# Mutating a minibinder against a Brachyspira HI0074 protein

The target was a nucleotidyltransferase substrate binding protein of the HI0074 family, from Brachyspira.

Target sequence: MKDALFLRFFMILNLDSLKKSITALEKSINVYDRIKTDDEDLILTIRSGVIQNFEVAFEQSWKFIQRWLNENINPDITSGITKKELFRLAAKHLLIDDVEKWIRFKDARNYTSHIYSNEVSLEVINEASAFLPYAKYLLKRLEENNE

Starting binder sequence: MTEEERKRALRKRLRKYYELAPAYRRRIRRSKDLEEIVRLLKEKIKVQKKIIKVYKELGDEEEVRNQLKAVEWNLKIVREFAKAYKEELKEEKQ

Folding the sequences together gives this model.
């Protein structure tokens, strides 16, 4: 049966968690961009929410890249590789456009663990905002491959 | 031709081969015909073998190994779809 063989060899990725993470990031960025307040504690709280949503969306993005490559190219293709190598593979397979931007987002994600100043926080917020269209492009590419 | 010009031409050829993959995936997924699916998978493997030849000429042993694993995976898929097609033909004769 064709359908049973497709289930075994051409599993369609369930993209719901990636979609939700990108939506959450987008919503938090929109709130941050619209907020007008003198309350420094509120500003910092909203920034922390954006940063956390960026962390989740970035983690989901590279995990779905990894899953897609393992399921569509071969099960071992991402074994033991770095994230730089993962993004180069993703670009070769037309999932992402700009490897250097994805490397910058990786660096920004690594930096989120040690944010202790407003200056560092703002830099990560800028990278999170820049990441959103790249995450949406990846999602679009993954959805097109499910078609 | 200089060594650098030769490698540049080889890498340009690789990009052309990789650009074929989305169309093969789409055509296979949309096909309702097991015989067509097997044929398309075999065509995809032929492109993968061309990619391997280019990586051998570039001296990229790691990518040669990765592409050979991808070919092995696709050959497994071909065998399963070919078996299903042969079973379909037997049922039609009955």
């Amino acid at each position: 049966m064709k359908d049973a063989l497709f289930l075994r060899f051409f599993m369609i990725l369930n993209l719901d968690s990636l979609k939700k993470s990108i939506t959450a990031l987008e919503k938090s960025i929109n709130v941050y961009d619209r907020i007008k307040t003198d309350d420094e504690d509120l500003i910092l709280t909203i920034r922390s929410g954006v940063i956390q949503n960026f962390e989740v969306a970035f983690e989901q993005s590279w995990k779905f890249i990894q899953r897609w490559l393992n399921e569509n190219i071969n099960p071992d293709i991402t074994s033991g590789i770095t994230k730089k190598e993962l993004f180069r593979l993703a670009a070769k397979h037309l999932l992402i456009d700009d490897v250097e931007k994805w490397i910058r987002f990786k660096d920004a994600r690594n930096y989120t663990s040690h944010i202790y100043s407003n200056e560092v926080s703002l830099e990560v917020i800028n990278e999170a905002s820049a990441f959103l269209p790249y995450a949406k492009y990846l999602l679009k590419r993954l959805e097109e491959n499910n078609e | 031709m200089t060594e650098e010009e030769r490698k540049r031409a080889l890498r340009k050829r690789l990009r052309k081969y990789y650009e074929l993959a989305p169309a093969y995936r789409r055509r296979i997924r949309r096909s309702k015909d097991l015989e067509e699916i097997v044929r398309l998978l075999k065509e995809k493997i032929k492109v993968q073998k061309k990619i391997i030849k280019v990586y051998k000429e570039l001296g990229d042993e790691e990518e040669v190994r990765n592409q050979l694993k991808a070919v092995e995976w696709n050959l497994k898929i071909v065998r399963e779809f070919a078996k299903a097609y042969k079973e379909e033909l037997k049922e039609e004769k009955q």

All structures and binding changes described here were computed predictions, not experimental observations.

## The helices facing target Lys92 and Ile73

In round 1, Y55A was predicted to favor binding. Binder Tyr55, in helix 2, had only grazed target Lys92, and alanine made no lasting contact. The benefit may have been indirect: binder Glu19, Pro22 and Arg25 gained packing against target Leu94, Asn145 and Phe10, respectively, although binder Glu80 lost its salt bridge to target Arg8. This design became the baseline.

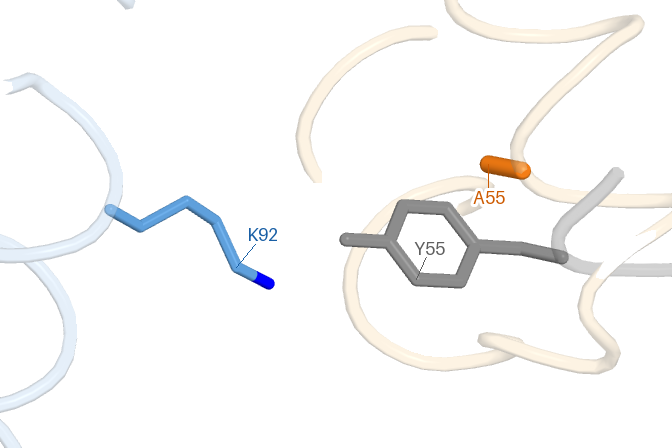
Y55A beside target Lys92, with the old side chain gray, the new one orange and the target blue. These views use one predicted model apiece and draw its polar contacts as dashes; the text goes by what most predictions agree on, which may be fewer bonds.

With K69Y and A70I in round 2, the binder was expected to bind far less tightly. In helix 3, binder Lys69 had brushed target Asn74, while binder Ala70 rested against target Ile73. The mutant could not be placed reliably, so crowding by the larger side chains was only a plausible explanation. Both mutations were dropped.

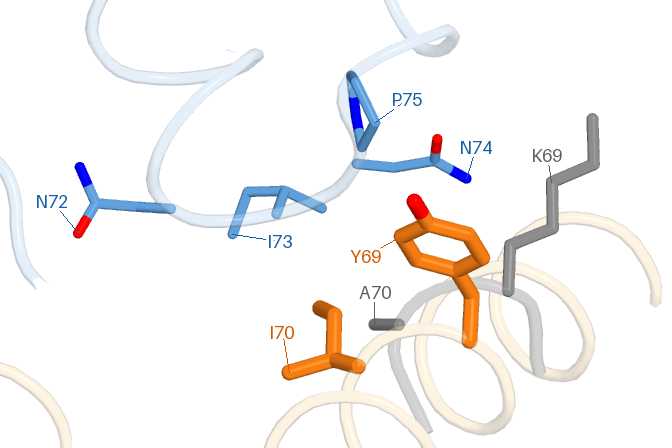
K69Y and A70I with target Asn72, Ile73, Asn74 and Pro75.

Bearing R15H, R25F, R29A and E63I in round 3, the binder was modelled as binding much less strongly. Binder Arg25 and Arg29 had hydrogen-bonded to the target backbone, binder Glu63 had formed a salt bridge with target Lys92, and binder Arg15 had skimmed target Leu94. Hydrophobic side chains cannot replace those polar bonds, but without a dependable structure no single mutation could be blamed. The baseline stood.

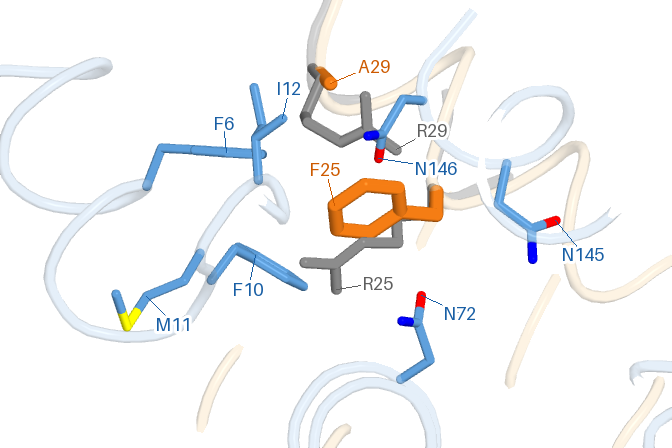
R25F and R29A near target Phe10, Met11, Ile12, Asn72, Asn145 and Asn146.

Round 4 suggested that K53E would probably leave binding untouched. Neither lysine nor glutamate at this helix 2 position held a steady contact with the target, which likely explained why reversing the charge mattered so little. It was not kept.

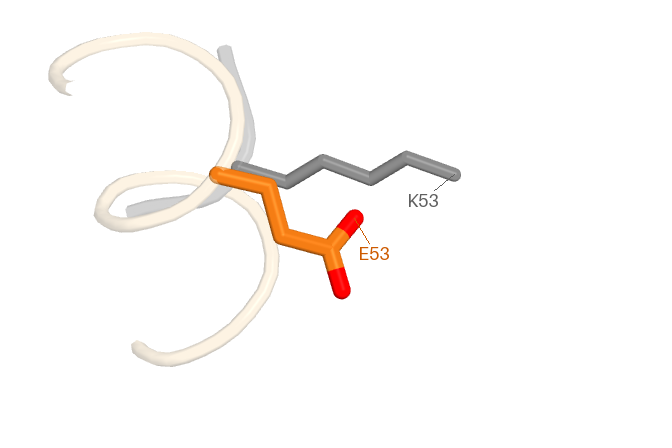
K53E, with no target residue near enough to draw.

## Around the target's N-terminal helix

In round 5, E19D with I77V was computed to be unfavorable. Binder Glu19 had leaned on target Leu94, which the shorter aspartate hardly reached. Binder Val77 still met target Phe9 and Phe10, and binder Ala84 picked up target Met1. Either shortened side chain might have loosened the fit, and neither was retained.

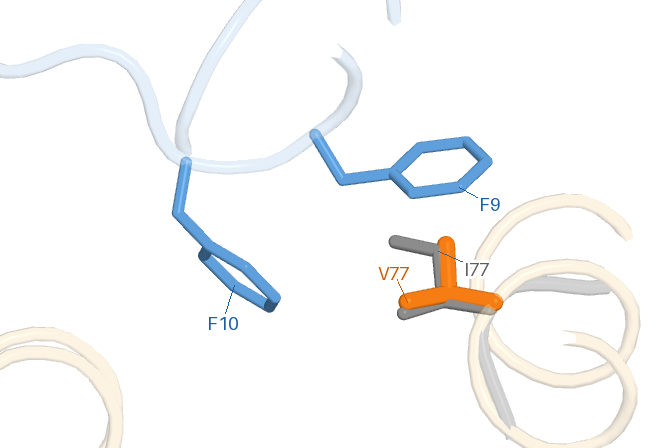
I77V beside target Phe9 and Phe10.

With K32Q in round 6, the binder was expected to bind about as tightly. This loop position only grazed target Lys2, before and after. Elsewhere, binder Arg15 gained packing with target Leu94, while binder Arg29 lost it with target Phe10. The baseline was unchanged.

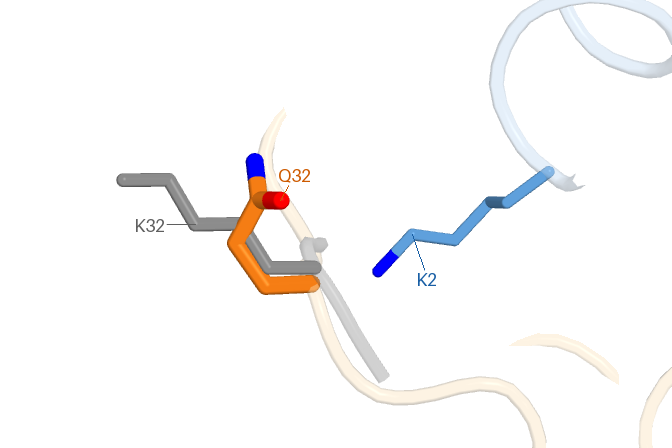
K32Q beside target Lys2.

Carrying R15N, R26L, L34V and I37E in round 7, the binder was predicted to bind far less strongly. Binder Arg26 had hydrogen-bonded to the backbone of target Glu144, and binder Leu34 and Ile37 had lain against target Lys2 and Phe6, respectively; binder Arg15 had made only slight contact. Losing that bond or placing a charge against phenylalanine could have been costly, but no trustworthy arrangement emerged to show it. The set was discarded.

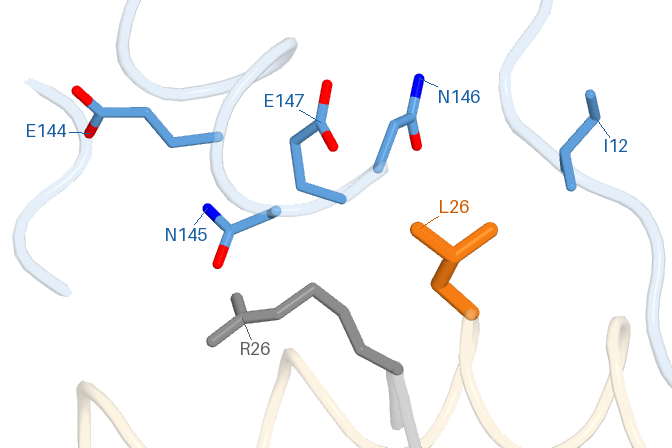
R26L with target Ile12 and Glu144 through Glu147.

Round 8 indicated that K44L with I77Y would probably improve binding. Binder Ile77 had touched target Phe9 and Phe10, whereas tyrosine covered target Leu5 and Phe9, a hydrophobic surface that plausibly suited its ring. Binder Lys44 had brushed target Asn72, and leucine held no stable contact. Several contacts shifted elsewhere, including binder Pro22 moving from target Asn145 to Trp68. Both mutations entered the baseline, their separate contributions unknown.

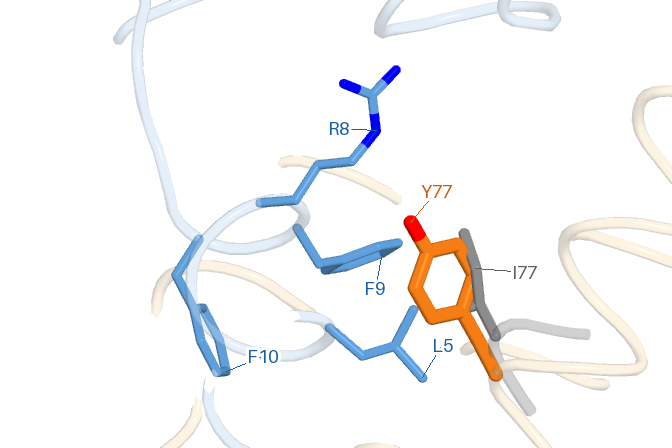
I77Y with target Leu5, Arg8, Phe9 and Phe10.

## Target Asn72 to Asn74 and the Phe9 patch

In round 9, N66D with A70S was predicted to be unfavorable. Binder Asp66 preserved the backbone hydrogen bond to target Asn74 and the packing with target Ile77. Binder Ser70 stayed against target Ile73 and added a bond to its backbone. The contacts did not explain the decline, though partly burying a new charge may have carried a cost. The pair was rejected.

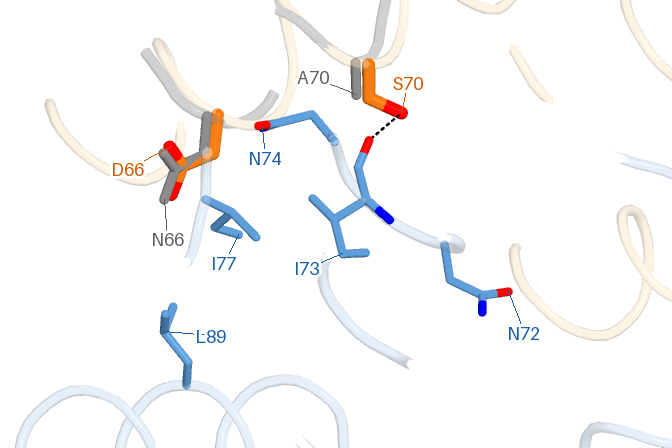
N66D and A70S with target Asn72, Ile73, Asn74, Ile77 and Leu89.

With I28A and N74D in round 10, the binder was expected to bind more tightly. Yet both binder positions drew back from target Phe9: packing at position 28 became a light touch, and the faint contact at position 74 faded. The gain perhaps came from rearranged hydrogen bonds. Giving up earlier bonds, binder Arg25 engaged the backbone of target Asn72, while binder Arg29 engaged target Asn72 and the backbone of target Phe9. Both mutations were carried forward.

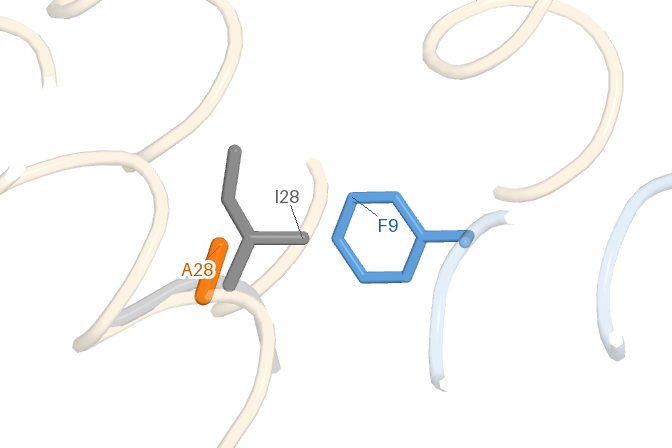
I28A beside target Phe9.

Bearing A70S and Y77N in round 11, the binder had roughly unchanged predicted affinity. Binder Ser70 traded alanine's packing for hydrogen bonds to target Asn74 and the backbone of target Ile73. Binder Asn77 lost target Phe9 and scarcely reached target Leu5, while binder Trp73 gained packing. Gains and losses may have cancelled, and the baseline stayed.

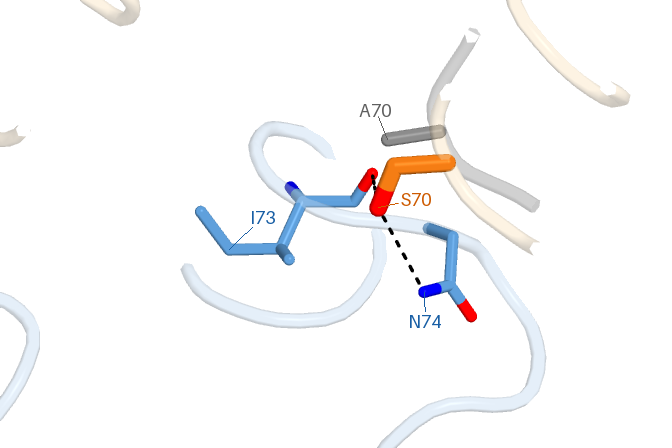
A70S beside target Ile73 and Asn74.

Round 12 suggested that F81I would probably leave binding much as it was. Binder Phe81 had contacted target Phe6, Phe9 and Phe10. Isoleucine kept the first two, and binder Tyr77 gained target Arg8. An aromatic ring thus seemed dispensable at position 81, but the mutation was not adopted.

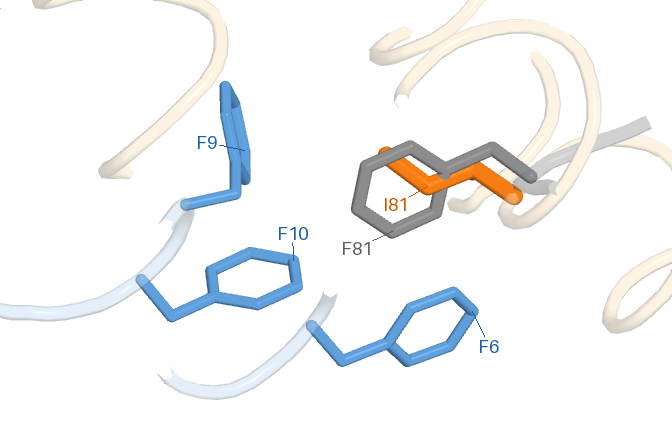
F81I with target Phe6, Phe9 and Phe10.

## Along binder helix 1

In round 13, E19L with R30A had no appreciable computed effect. Binder Leu19 lay against target Leu94 as glutamate had, suggesting that this contact needed no charge. Binder Ala30 gave up the arginine's contact with target Glu147. Neither mutation was kept.

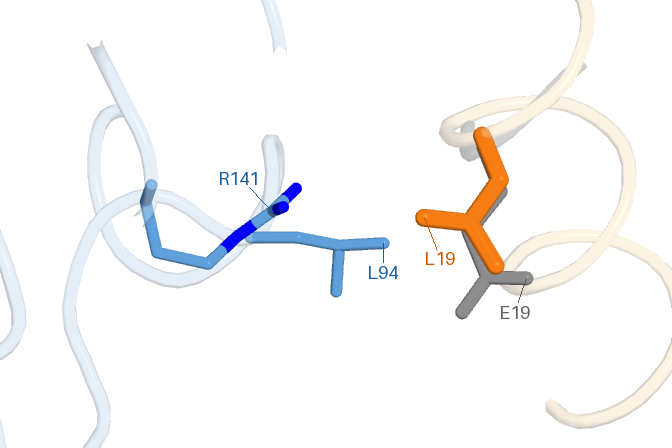
E19L beside target Leu94 and Arg141.

With R29Q and A70I in round 14, the binder was expected to bind much less tightly. Binder Gln29 kept the bond to the backbone of target Phe9 but lost the bond to target Asn72, and its packing moved from target Phe10 to Phe9. Binder Ile70 still met target Ile73, while binder Asn66 lost its backbone bond to target Asn74. Shorter reach at position 29, extra bulk at 70, or both could have been responsible. The pair was dropped.

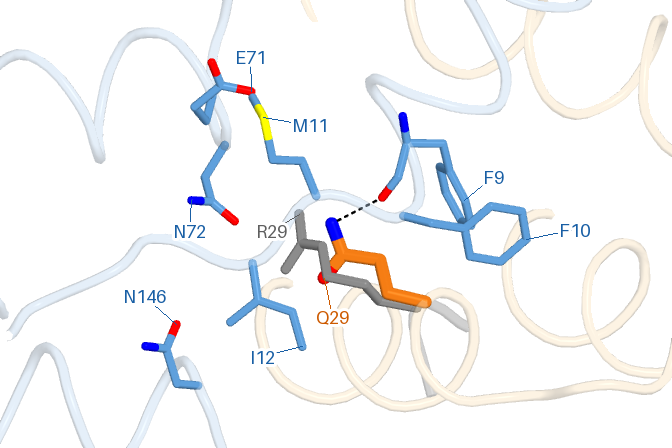
R29Q near target Phe9, Phe10, Glu71 and Asn72.

Carrying E19Q, P22Q, E63Q and A84L in round 15, the binder was modelled as binding more strongly. Binder Pro22 had rested on target Trp68, whereas glutamine hydrogen-bonded to target Arg141 and the backbone of target His93, as proline's side chain could not. Binder Gln19 and Leu84 maintained contact with target Leu94 and Phe6, respectively. Binder Gln63 stayed against target Lys92 without the salt bridge, and binder Glu62 formed one with target Arg88, despite approaching the like-charged target Glu85. The four mutations shared the credit and joined the baseline.

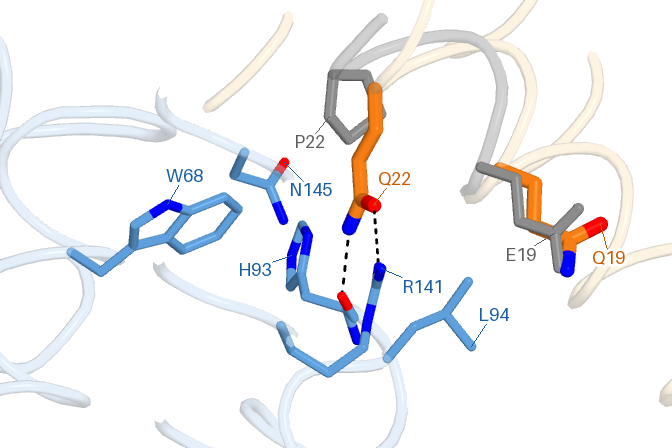
P22Q and E19Q with target Trp68, His93, Leu94, Arg141 and Asn145.

Round 16 indicated that R30Y with F81M would probably compromise binding severely. Binder Arg30 had hydrogen-bonded to the backbone of target Glu147, and binder Phe81 had sat among target Phe6, Phe9 and Phe10. The mutant had no reliable placement, and both positions had tolerated other replacements earlier, so the cause remained unclear. The baseline was retained.

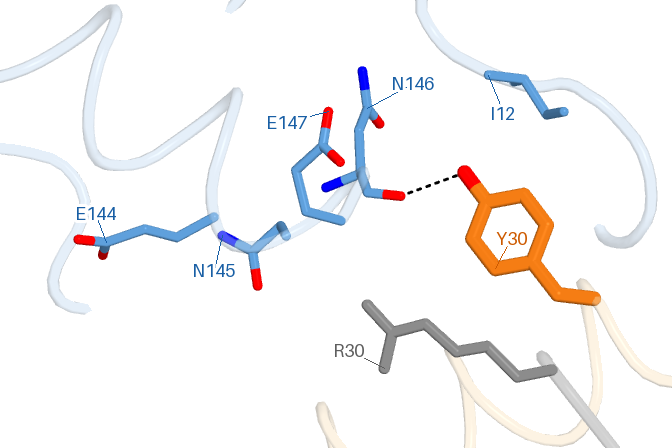
R30Y with target Ile12 and Glu144 through Glu147.

## The interface as a whole

The best design came from round 15 and was predicted to bind far better than the start, with a confidently modelled interface. It carried E19Q, P22Q, I28A, K44L, Y55A, E63Q, N74D, I77Y and A84L.

Final binder sequence: MTEEERKRALRKRLRKYYQLAQAYRRRARRSKDLEEIVRLLKELIKVQKKIIKVAKELGDEEQVRNQLKAVEWDLKYVREFAKLYKEELKEEKQ

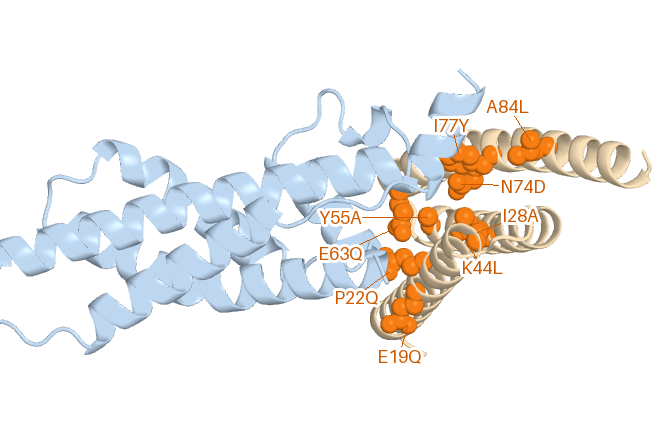
The final complex, with the target pale blue, the binder pale orange and side chains that differ from the start as orange spheres.

The predictions favored hydrophobic cover for target Leu5, Phe6, Phe9 and Phe10, supplied by binder Ile37, Leu41, Trp73, Tyr77, Phe81 and Leu84, with isoleucine also acceptable at 81. Along binder helix 1, they favored long hydrogen-bonding side chains: Arg25 and Arg29 near target Asn72, and Gln22 near target His93 and Arg141. Binder Tyr18 and Gln19 covered target Leu94, while acidic binder Asp60, Glu62 and Glu80 paired with target Lys92, Arg88 and Lys2, respectively.

The predictions disfavored designs that replaced binder Arg25, Arg26 or Arg29, put a bulky residue at binder position 70, or introduced an acid at 37 or 66, as well as the pairs E19D with I77V and R30Y with F81M. Each of these cautions came from combined mutations, so none was established for a single position.